# Side-chain swaps in a minibinder against a MogA/MoaB protein

How can a helical binder hold a surface where greasy side chains lie among charged ones? Covering nonpolar atoms releases ordered water, but covering a charge is costly unless a partner replaces the water it loses. The target here, a bacterial molybdenum cofactor biosynthesis protein of the MogA/MoaB family, presents such a mixture across its helices, strands and loops.

Target sequence: MNEPITFAIITCSDTRSMKEDTAGAALEQLIADNGWICLDHVVVRDERPLIGDAIVRACDELNADIVLTCGGSGLSLRDVTPDATQDVCDRNVPGIAEAMRAHSLAITPYAMLSRALCMQRGRHIVINLPGSEKAARENWDGVVAALPHAVKMMGGGGH

Starting binder, 92 residues: HSSSSSSLESIVPAFATLQKLRRKKRELLAKAADGDPDVIREVDALDEQIISLLEDFIERNRSSDSEQVRKLVKAARVLAREVERELRRRNQ

This is the structural model for those sequences.
């Protein structure tokens, strides 16, 4: 039996409740559909320190393999999720962010406006996803096939 | 009575149940007027269910020799402590 990948989801929104967070709910279902585990799903306000702290908790306390953020990756001055990610992560993984944008550009030219990152914190991967359900699903589709190998590389590389 | 593969097969449903309960809790809190006692009672009941679920999971798996299961037990302990603190804070 393959070890299931573990995730944490962080919804970044000043106003969205869990009821309004259809992107986070969709991601929970997508994780479950793959036989993977969502350890936790939290909603935090669009404040750079709060988002950073949530990422650190998901990595360092919960030990999630992959942390997904939803929201805060656009051009608004309140969109600070990529900046918070960079504050607390060690290494950029540009190919994952490029794959998400490339997949989404086939659907809409406005994917070019995303500030989303993928970064490592130690042996944890943090991926910024958009806040809408449609866009979150589309970005997930662009990278999901690579996630098992990415987690294996981090575990194998550490041995 | 556990083996690594048997323990893992029972673990995925526990976390799925946890996320359903946490979603219900967050939905109630999003609707709540400040201090609504009916909502607070429902949230407390959900927190008690969440704590019970996590404590059962921890107890069933605390002696596992699987590294993956031990990591999940540690995550469950973190989550349980957080919920216990929230529950106590609301009832002070």
């Amino acid at each position: 039996m393959n070890e299931p990948i573990t995730f944490a989801i962080i919804t970044c929104s000043d106003t969205r409740s869990m009821k309004e967070d259809t992107a986070g709910a969709a991601l929970e279902q997508l994780i479950a559909d793959n036989g993977w585990i969502c350890l936790d799903h939290v909603v935090v306000r669009d404040e750079r320190p709060l988002i950073g702290d949530a990422i650190v908790r998901a990595c360092d306390e919960l030990n999630a393999d992959i942390v997904l953020t939803c929201g805060g990756s656009g051009l608004s001055l309140r969109d600070v999720t990529p900046d918070a990610t960079q504050d607390v992560c060690d290494r950029n993984v540009p190919g994952i962010a490029e794959a998400m944008r490339a997949h989404s550009l086939a659907i809409t030219p406005y994917a070019m406006l995303s500030r989303a990152l993928c970064m490592q914190r130690g042996r944890h991967i943090v991926i910024n996803l958009p806040g809408s359900e449609k866009a979150a699903r589309e970005n997930w589709d662009g990278v999901v096939a690579a996630l098992p190998h990415a987690v294996k590389m981090m575990g194998g590389g550490g041995h | 009575h556990s083996s690594s593969s048997s323990s893992l097969e029972s673990i995925v449903p526990a976390f799925a149940t946890l996320q359903k309960l946490r979603r219900k809790k967050r939905e109630l809190l999003a609707k709540a007027a400040d201090g609504d006692p009916d909502v607070i009672r429902e949230v407390d009941a959900l927190d008690e269910q969440i704590i019970s679920l996590l404590e059962d999971f921890i107890e069933r798996n605390r002696s596992s020799d699987s590294e993956q299961v031990r990591k999940l037990v540690k995550a469950a302990r973190v989550l349980a402590r957080e919920v216990e603190r929230e529950l106590r804070r609301r009832n002070q």

None of these binders has been made or assayed, and all structures and outcomes are computed.

The binder meets the target with helices 1 and 3. Each mutant is built on, and compared with, the best design so far, called the parent.

## Q68D, L79D and E82D

All three swaps lie in helix 3. The binder's Gln68 touches target Glu3 and hydrogen-bonds to the backbone of Pro4. Its Leu79 rests on target Asp40 and Leu62, and its Glu82 forms a salt bridge with target Arg57, close to Asp40.

The predicted effect on binding is severely detrimental, and the parent stays. The mutant cannot be placed on the target with confidence, so its contacts are unknown. Aspartate at 79 plausibly both removes nonpolar packing and repels target Asp40, though the other swaps may contribute.

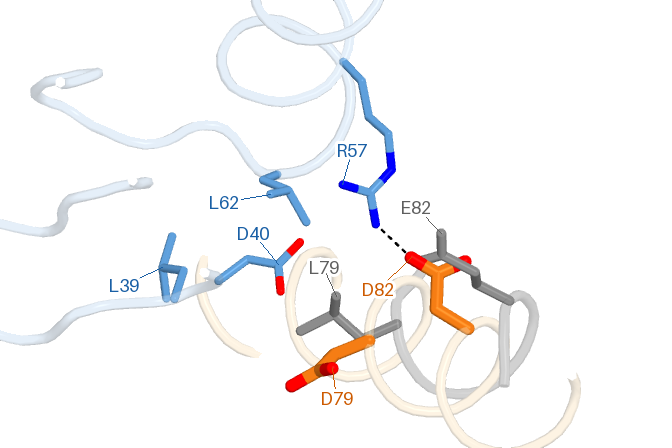
L79D and E82D near target Leu39, Asp40, Arg57 and Leu62, with old side chains gray, new ones orange and target residues blue. Dashes in these pictures mark polar contacts in a single prediction; the description keeps to bonds found in a majority of the models.

## L18I, E27Y and A30M

In helix 1, Leu18 grazes target Leu39, Glu27 lies against target Lys19, and Ala30 has no lasting contact.

Predicted affinity holds about steady, and the parent is kept. The new Met30 reaches target Met18 and Lys19, but Tyr27 only brushes Lys19 and Ile18 has no steady partner. The binder's Gln19 also loses its hold on target Cys38, so gains and losses may cancel.

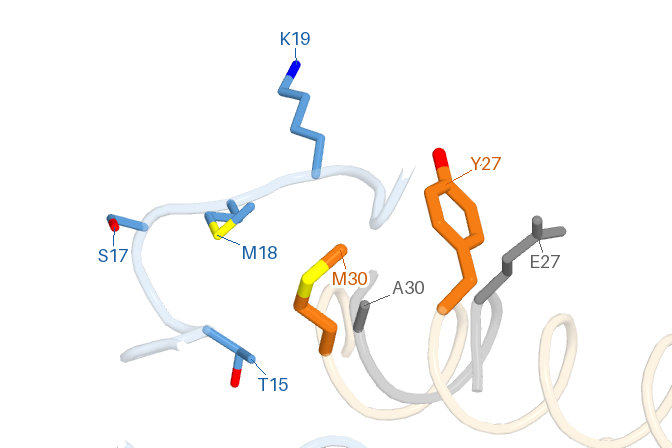
A30M and E27Y beside target Thr15, Ser17, Met18 and Lys19.

## Q19M and R22K

Midway along helix 1, Gln19 hydrogen-bonds to the backbone of target Cys38 and Leu39. The binder's Arg22 pairs with target Asp40 but sits near the like charge of Arg57.

This mutant outperforms the parent in predicted binding and takes its place. Met19 gives up the hydrogen bonds and spreads over target Glu28, Cys38, Leu39 and Asp40. Lys22 keeps the salt bridge without the close approach to target Arg57. Broader packing, reduced repulsion or both could explain the gain.

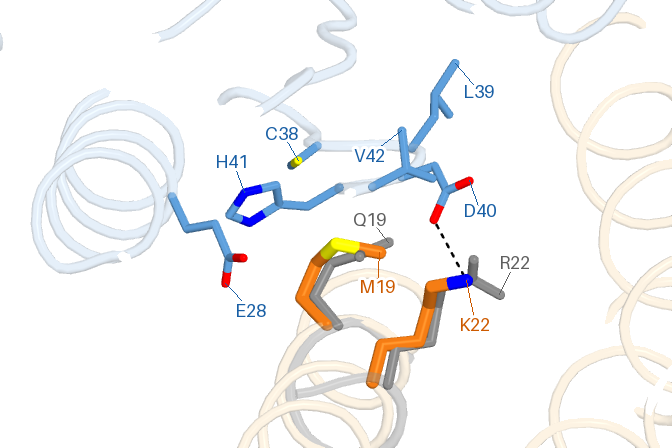
Q19M and R22K with target Glu28 and the stretch from Cys38 to Val42.

## I11W and M19H

The binder's Ile11 just reaches target Ile37, while its Met19 covers target Glu28 and Cys38 through Asp40.

The calculations suggest that these swaps leave affinity lower, and they are dropped. Trp11 packs against target Pro4 and Ile37, and His19 hydrogen-bonds to the Cys38 backbone but leaves Leu39. The binder's Val12 loses target Ile37, its Arg26 loses the bridge to Glu28, and its Ala75 loses Leu62. The rings may be displacing their neighbors, at a cost that a new bridge from binder Lys71 to target Asp65 does not repay.

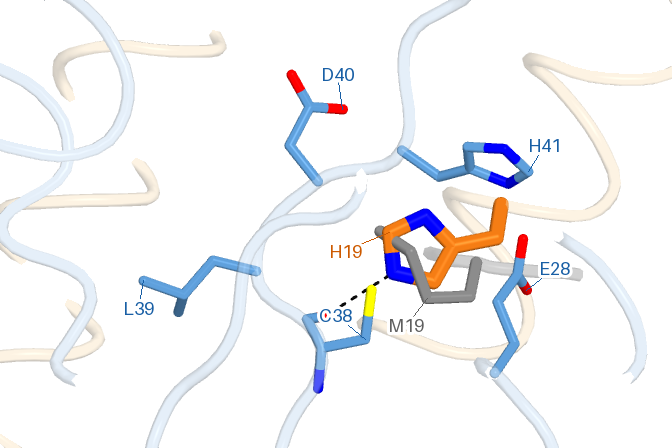
M19H among target Glu28, Cys38, Leu39, Asp40 and His41.

## L18I, K22R and Q68A

The binder's Leu18 skims target Leu39, its Lys22 pairs with Asp40, and its Gln68 meets the target loop at Glu3 and Pro4.

This mutant is predicted to bind less avidly than the parent, which stays. Ile18 again lacks a steady contact, and Arg22 keeps the bridge. Ala68 still touches target Glu3 but has no side-chain donor for the Pro4 backbone. That lost bond is a plausible cause, although no swap is tested alone.

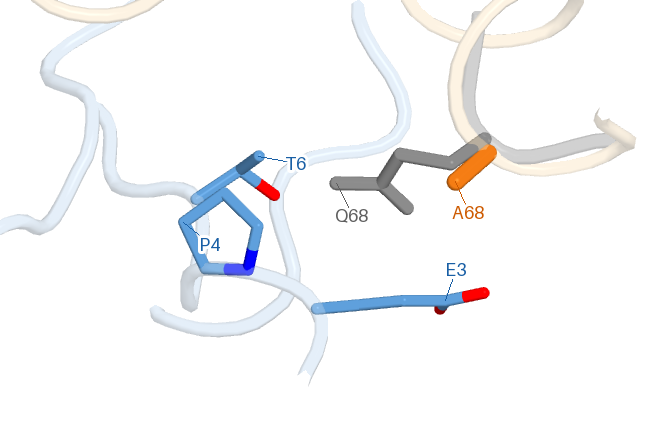
Q68A beside target Glu3, Pro4 and Thr6.

## F15H and Q68L

In helix 1, Phe15 lies on the nonpolar side chains of target Ile37 and Leu39. In helix 3, Gln68 bonds to the backbone of target Pro4.

The computed effect on binding is unfavorable, and neither swap is kept. His15 leaves the nonpolar pair for the backbone of target Cys38, while Leu68 packs on Glu3 and Pro4 without a hydrogen bond. The binder's Lys71 gains bonds to target Thr6 and Asn63, but its Val12, Met19 and Ala75 each lose packing. The new polar contacts seem a poor exchange for nonpolar cover.

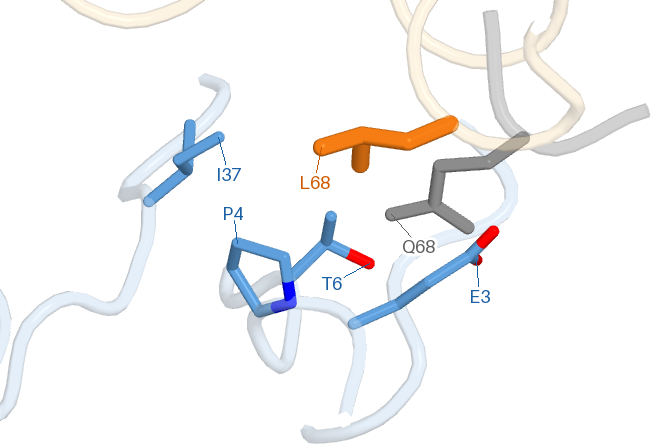
Q68L with target Glu3, Pro4, Thr6 and Ile37.

## M19Q and L79Y

The binder's Met19 spans target Glu28 and Cys38 through Asp40, and its Leu79 sits against Asp40 and Leu62.

Predicted affinity falls sharply, so the parent remains. Gln19 recovers its original backbone bonds, while Tyr79 touches target Asp40 but loses Leu62. The starting binder already accommodated glutamine at 19, so the size of the drop suggests that tyrosine fits poorly at 79.

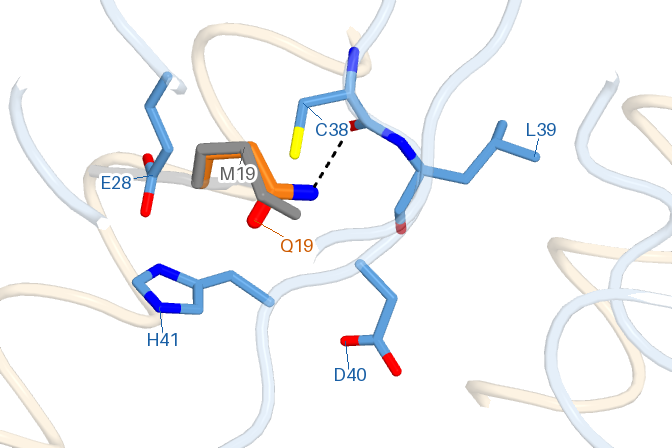
M19Q against target Glu28, Cys38, Leu39, Asp40 and His41.

## A30P and L79F

Ala30 in helix 1 has no steady target partner, whereas Leu79 in helix 3 meets target Asp40 and Leu62.

In the prediction, this mutant greatly underperforms the parent and is set aside. Phe79 keeps both contacts and adds target Leu39, Pro30 makes no lasting contact, and the binder's Arg26 loses its bridge to target Glu28. Proline lacks the backbone NH that a helix needs and may distort helix 1. The ring at 79 may also be too bulky, but the two effects cannot be separated.

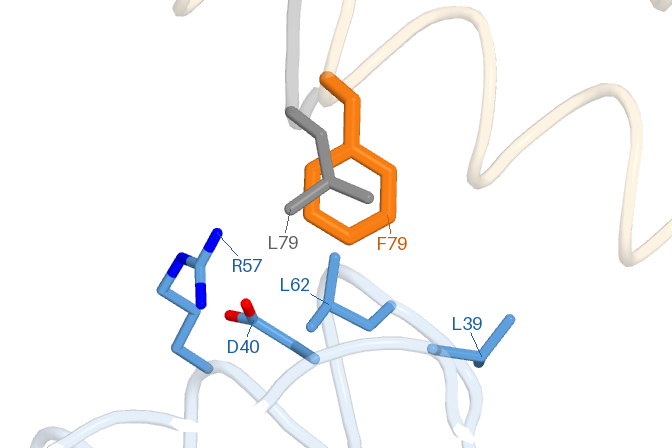
L79F near target Leu39, Asp40, Arg57 and Leu62.

## I11M, F15M and D34E

The binder's Ile11 grazes target Ile37, its Phe15 covers Ile37 and Leu39, and its loop residue Asp34 has no steady contact.

These swaps appear to lower the computed affinity and are not kept. Neither Met11 nor Glu34 holds on to the target, and Met15 touches the same residues as phenylalanine did. The contacts explain little, though a flexible chain may cover this patch less well than a flat ring.

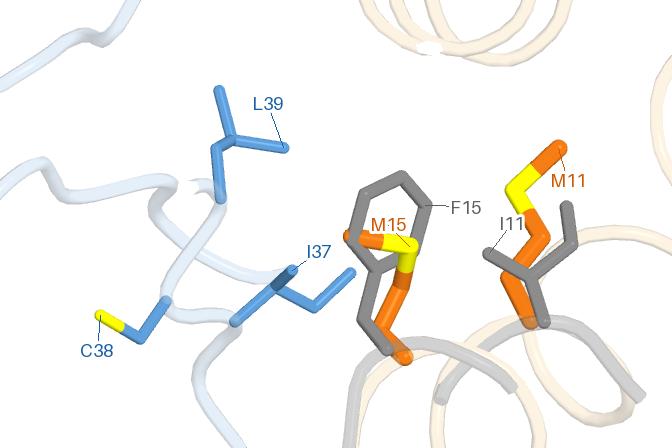
F15M and I11M beside target Ile37, Cys38 and Leu39.

## M19F and A75F

The binder's Met19 lies across target Glu28 and Cys38 through Asp40. Its small Ala75, in helix 3, touches target Leu62.

This mutant is expected to bind far less avidly, and the parent stands. Phe19 loses target Leu39, while Phe75 reaches both Leu39 and Leu62. The binder's Val78 and Leu79 both come off Leu62, and Leu79 leaves Asp40 as well. A large ring at 75 probably props helix 3 away from the surface.

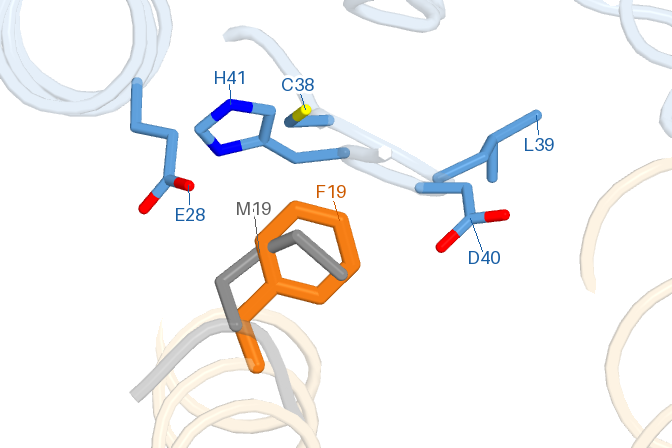
M19F with target Glu28, Cys38, Leu39, Asp40 and His41.

## I11L, L18R and M19F

In helix 1, Ile11 and Leu18 lightly touch target Ile37 and Leu39, respectively, while Met19 packs broadly around Cys38.

The modelled effect on binding is detrimental, leaving the parent in place. Arg18 gains a salt bridge to target Asp40 and a bond to the Leu39 backbone. However, Leu11 has no steady contact, Phe19 retains only target Glu28, and the binder's Arg26 loses its bridge to that residue. These losses likely outweigh the new ion pair.

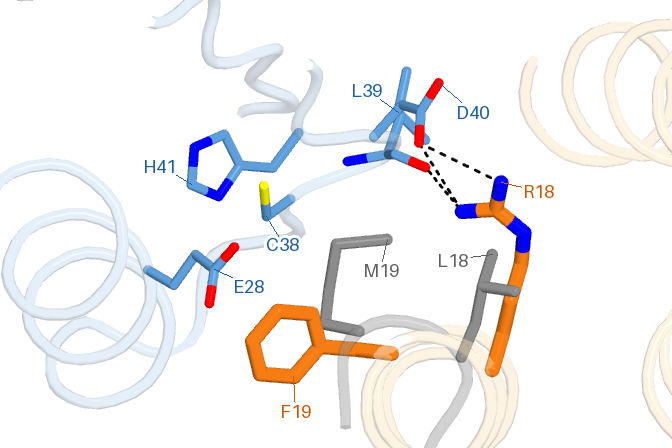
M19F and L18R near target Glu28 and Cys38 through His41.

## V12E and M19N

The binder's Val12 packs against target Ile37, and its Met19 against Glu28 and Cys38 through Asp40.

Predicted affinity is roughly maintained, and the parent is retained. Glu12 only brushes target Gly35, while Asn19 hydrogen-bonds to the backbone of Cys38 and His41. The binder's Arg26 loses its bridge to target Glu28, and its Lys22 nears Arg57. Well-placed backbone bonds may offset these costs, so position 19 evidently need not be nonpolar.

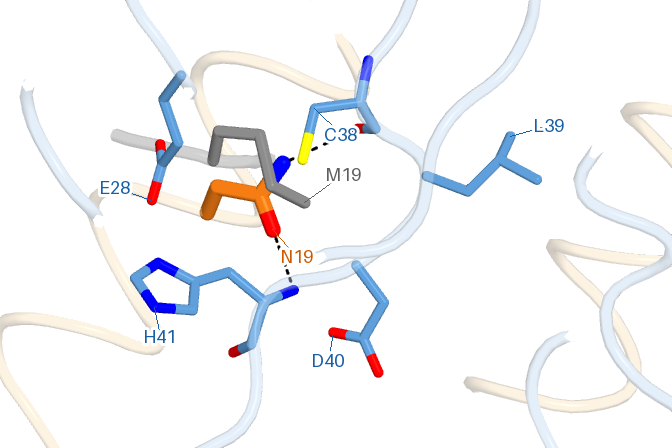
M19N beside target Glu28, Cys38, Leu39, Asp40 and His41.

## A75I, L79I and E82Q

Along helix 3, Ala75 and Leu79 share target Leu62, and Leu79 also touches Asp40. The binder's Glu82 bridges to target Arg57, near the acidic Asp40 and Glu61.

This mutant falls short of the parent in computed binding and is discarded. Ile75 adds target Leu39, but Ile79 loses Asp40 and the binder's Val78 slips off Leu62. Neutral Gln82 escapes the like charges but gives up the salt bridge. That loss, or crowding by the branched isoleucines, could account for the decline.

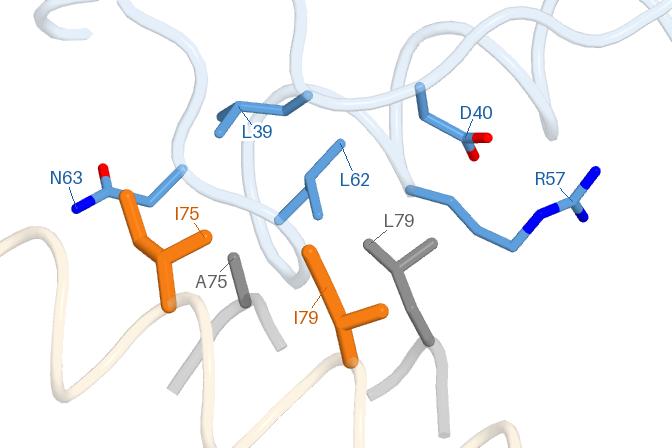
L79I and A75I with target Leu39, Asp40, Arg57, Leu62 and Asn63.

## F15Y and R26K

The binder's Phe15 covers target Ile37 and Leu39. Its Arg26 pairs with target Glu28, lies against His41, and hydrogen-bonds to that residue's backbone and side chain.

The prediction leaves affinity about where it was, so the parent carries on. Tyr15 preserves the ring's packing. Lys26 keeps the bond to the target His41 backbone and touches Met18, but loses the Glu28 bridge, which therefore seems dispensable in this setting.

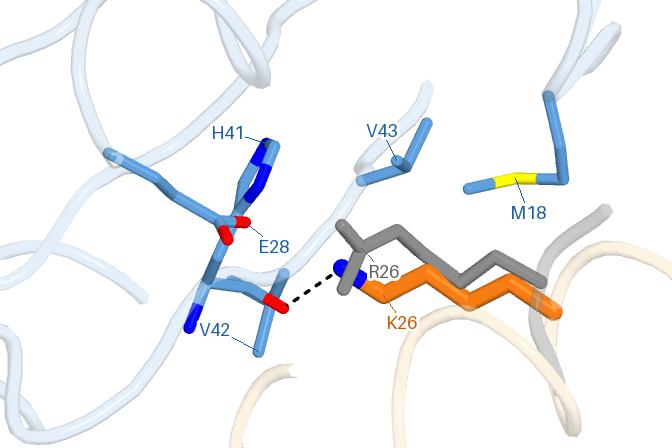
R26K among target Met18, Glu28, His41, Val42 and Val43.

## V12K, Q68F and K71R

In helix 1, Val12 rests on target Ile37. In helix 3, Gln68 meets target Glu3 and Pro4, and Lys71 just reaches Asn63.

This mutant is predicted to bind more avidly and becomes the parent. Lys12 lays its hydrocarbon stem on target Pro4 and Ile37 and hydrogen-bonds to the Gly35 backbone. Phe68 covers target Glu3, Pro4 and Thr6, and Arg71 forms a salt bridge with Asp65. The ring may repay the lost glutamine bond with broader cover than alanine or leucine offered, but credit belongs to the three swaps together.

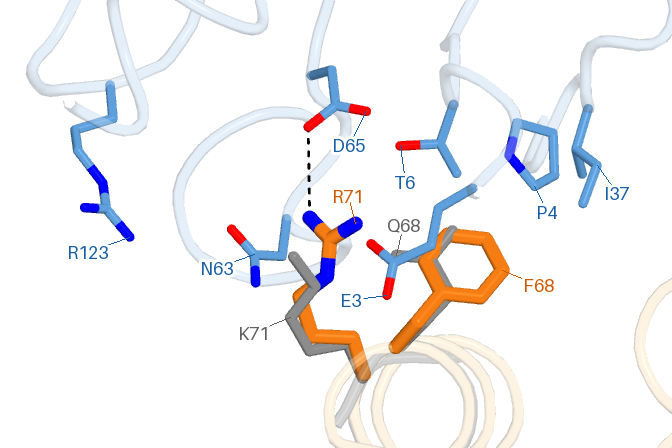
Q68F and K71R near target Glu3, Pro4, Thr6, Ile37, Asn63 and Asp65.

## L18A, K22R and R26K

The binder's Leu18 skims target Leu39, its Lys22 pairs with Asp40, and its Arg26 engages Glu28 and His41.

The predicted effect on binding is adverse, and the parent is kept. Ala18 has no steady contact, and Arg22 keeps its bridge but again approaches target Arg57. Lys26 touches target Met18 while losing both Glu28 and His41. Repulsion and the lost His41 bonds may each matter, since lysine at 26 was tolerated when it kept the backbone bond.

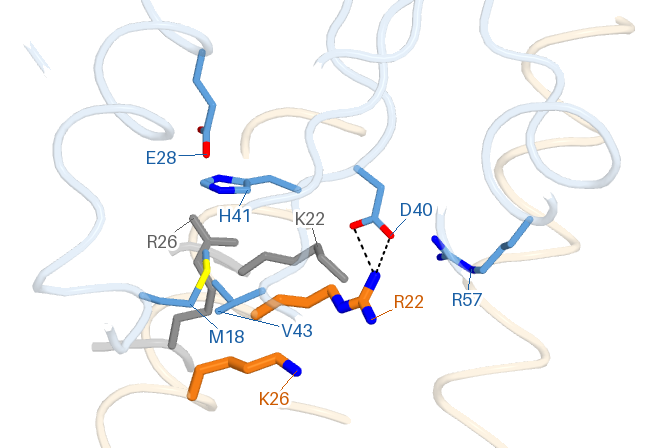
R26K and K22R with target Met18, Glu28, Asp40, His41, Val43 and Arg57.

## The final design

The best design carries Q19M and R22K together with V12K, Q68F and K71R. It is predicted to bind better than the starting binder, through a confidently modelled interface.

Final sequence: HSSSSSSLESIKPAFATLMKLKRKKRELLAKAADGDPDVIREVDALDEQIISLLEDFIERNRSSDSEFVRRLVKAARVLAREVERELRRRNQ

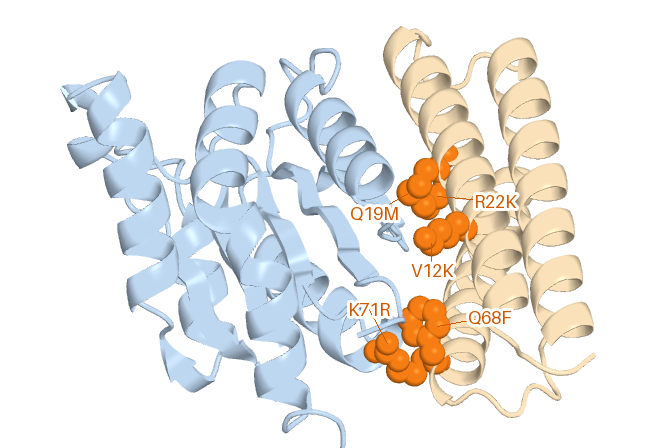
The final complex, with the target pale blue, the binder pale orange and the side chains that differ from the start as orange spheres.

## What this target wants

Because the swaps come in groups, preferences at single positions are inferences. On helix 1, the predictions favor an aromatic ring, phenylalanine or tyrosine, at 15 over target Ile37 and Leu39. Position 19 suits a flexible methionine along target Cys38 and Asp40, with asparagine a workable alternative. Lysine at 22 pairs with target Asp40, arginines at 23 and 26 meet Glu28, and the latter also holds His41. Lysine at 12 both packs and reaches the target backbone.

On helix 3, the predictions favor phenylalanine at 68 over the target's Glu3, Pro4 and Thr6, and arginine at 71 opposite Asp65. The binder's Ala75, Val78 and Leu79 form a compact nonpolar cluster on target Leu62, with Glu82 facing Arg57.

The predictions discourage enlarging position 75, replacing Leu79, putting rings at 19 or arginine at 22, and introducing proline into helix 1. Above all, they favor side chains that add contact without displacing their neighbors.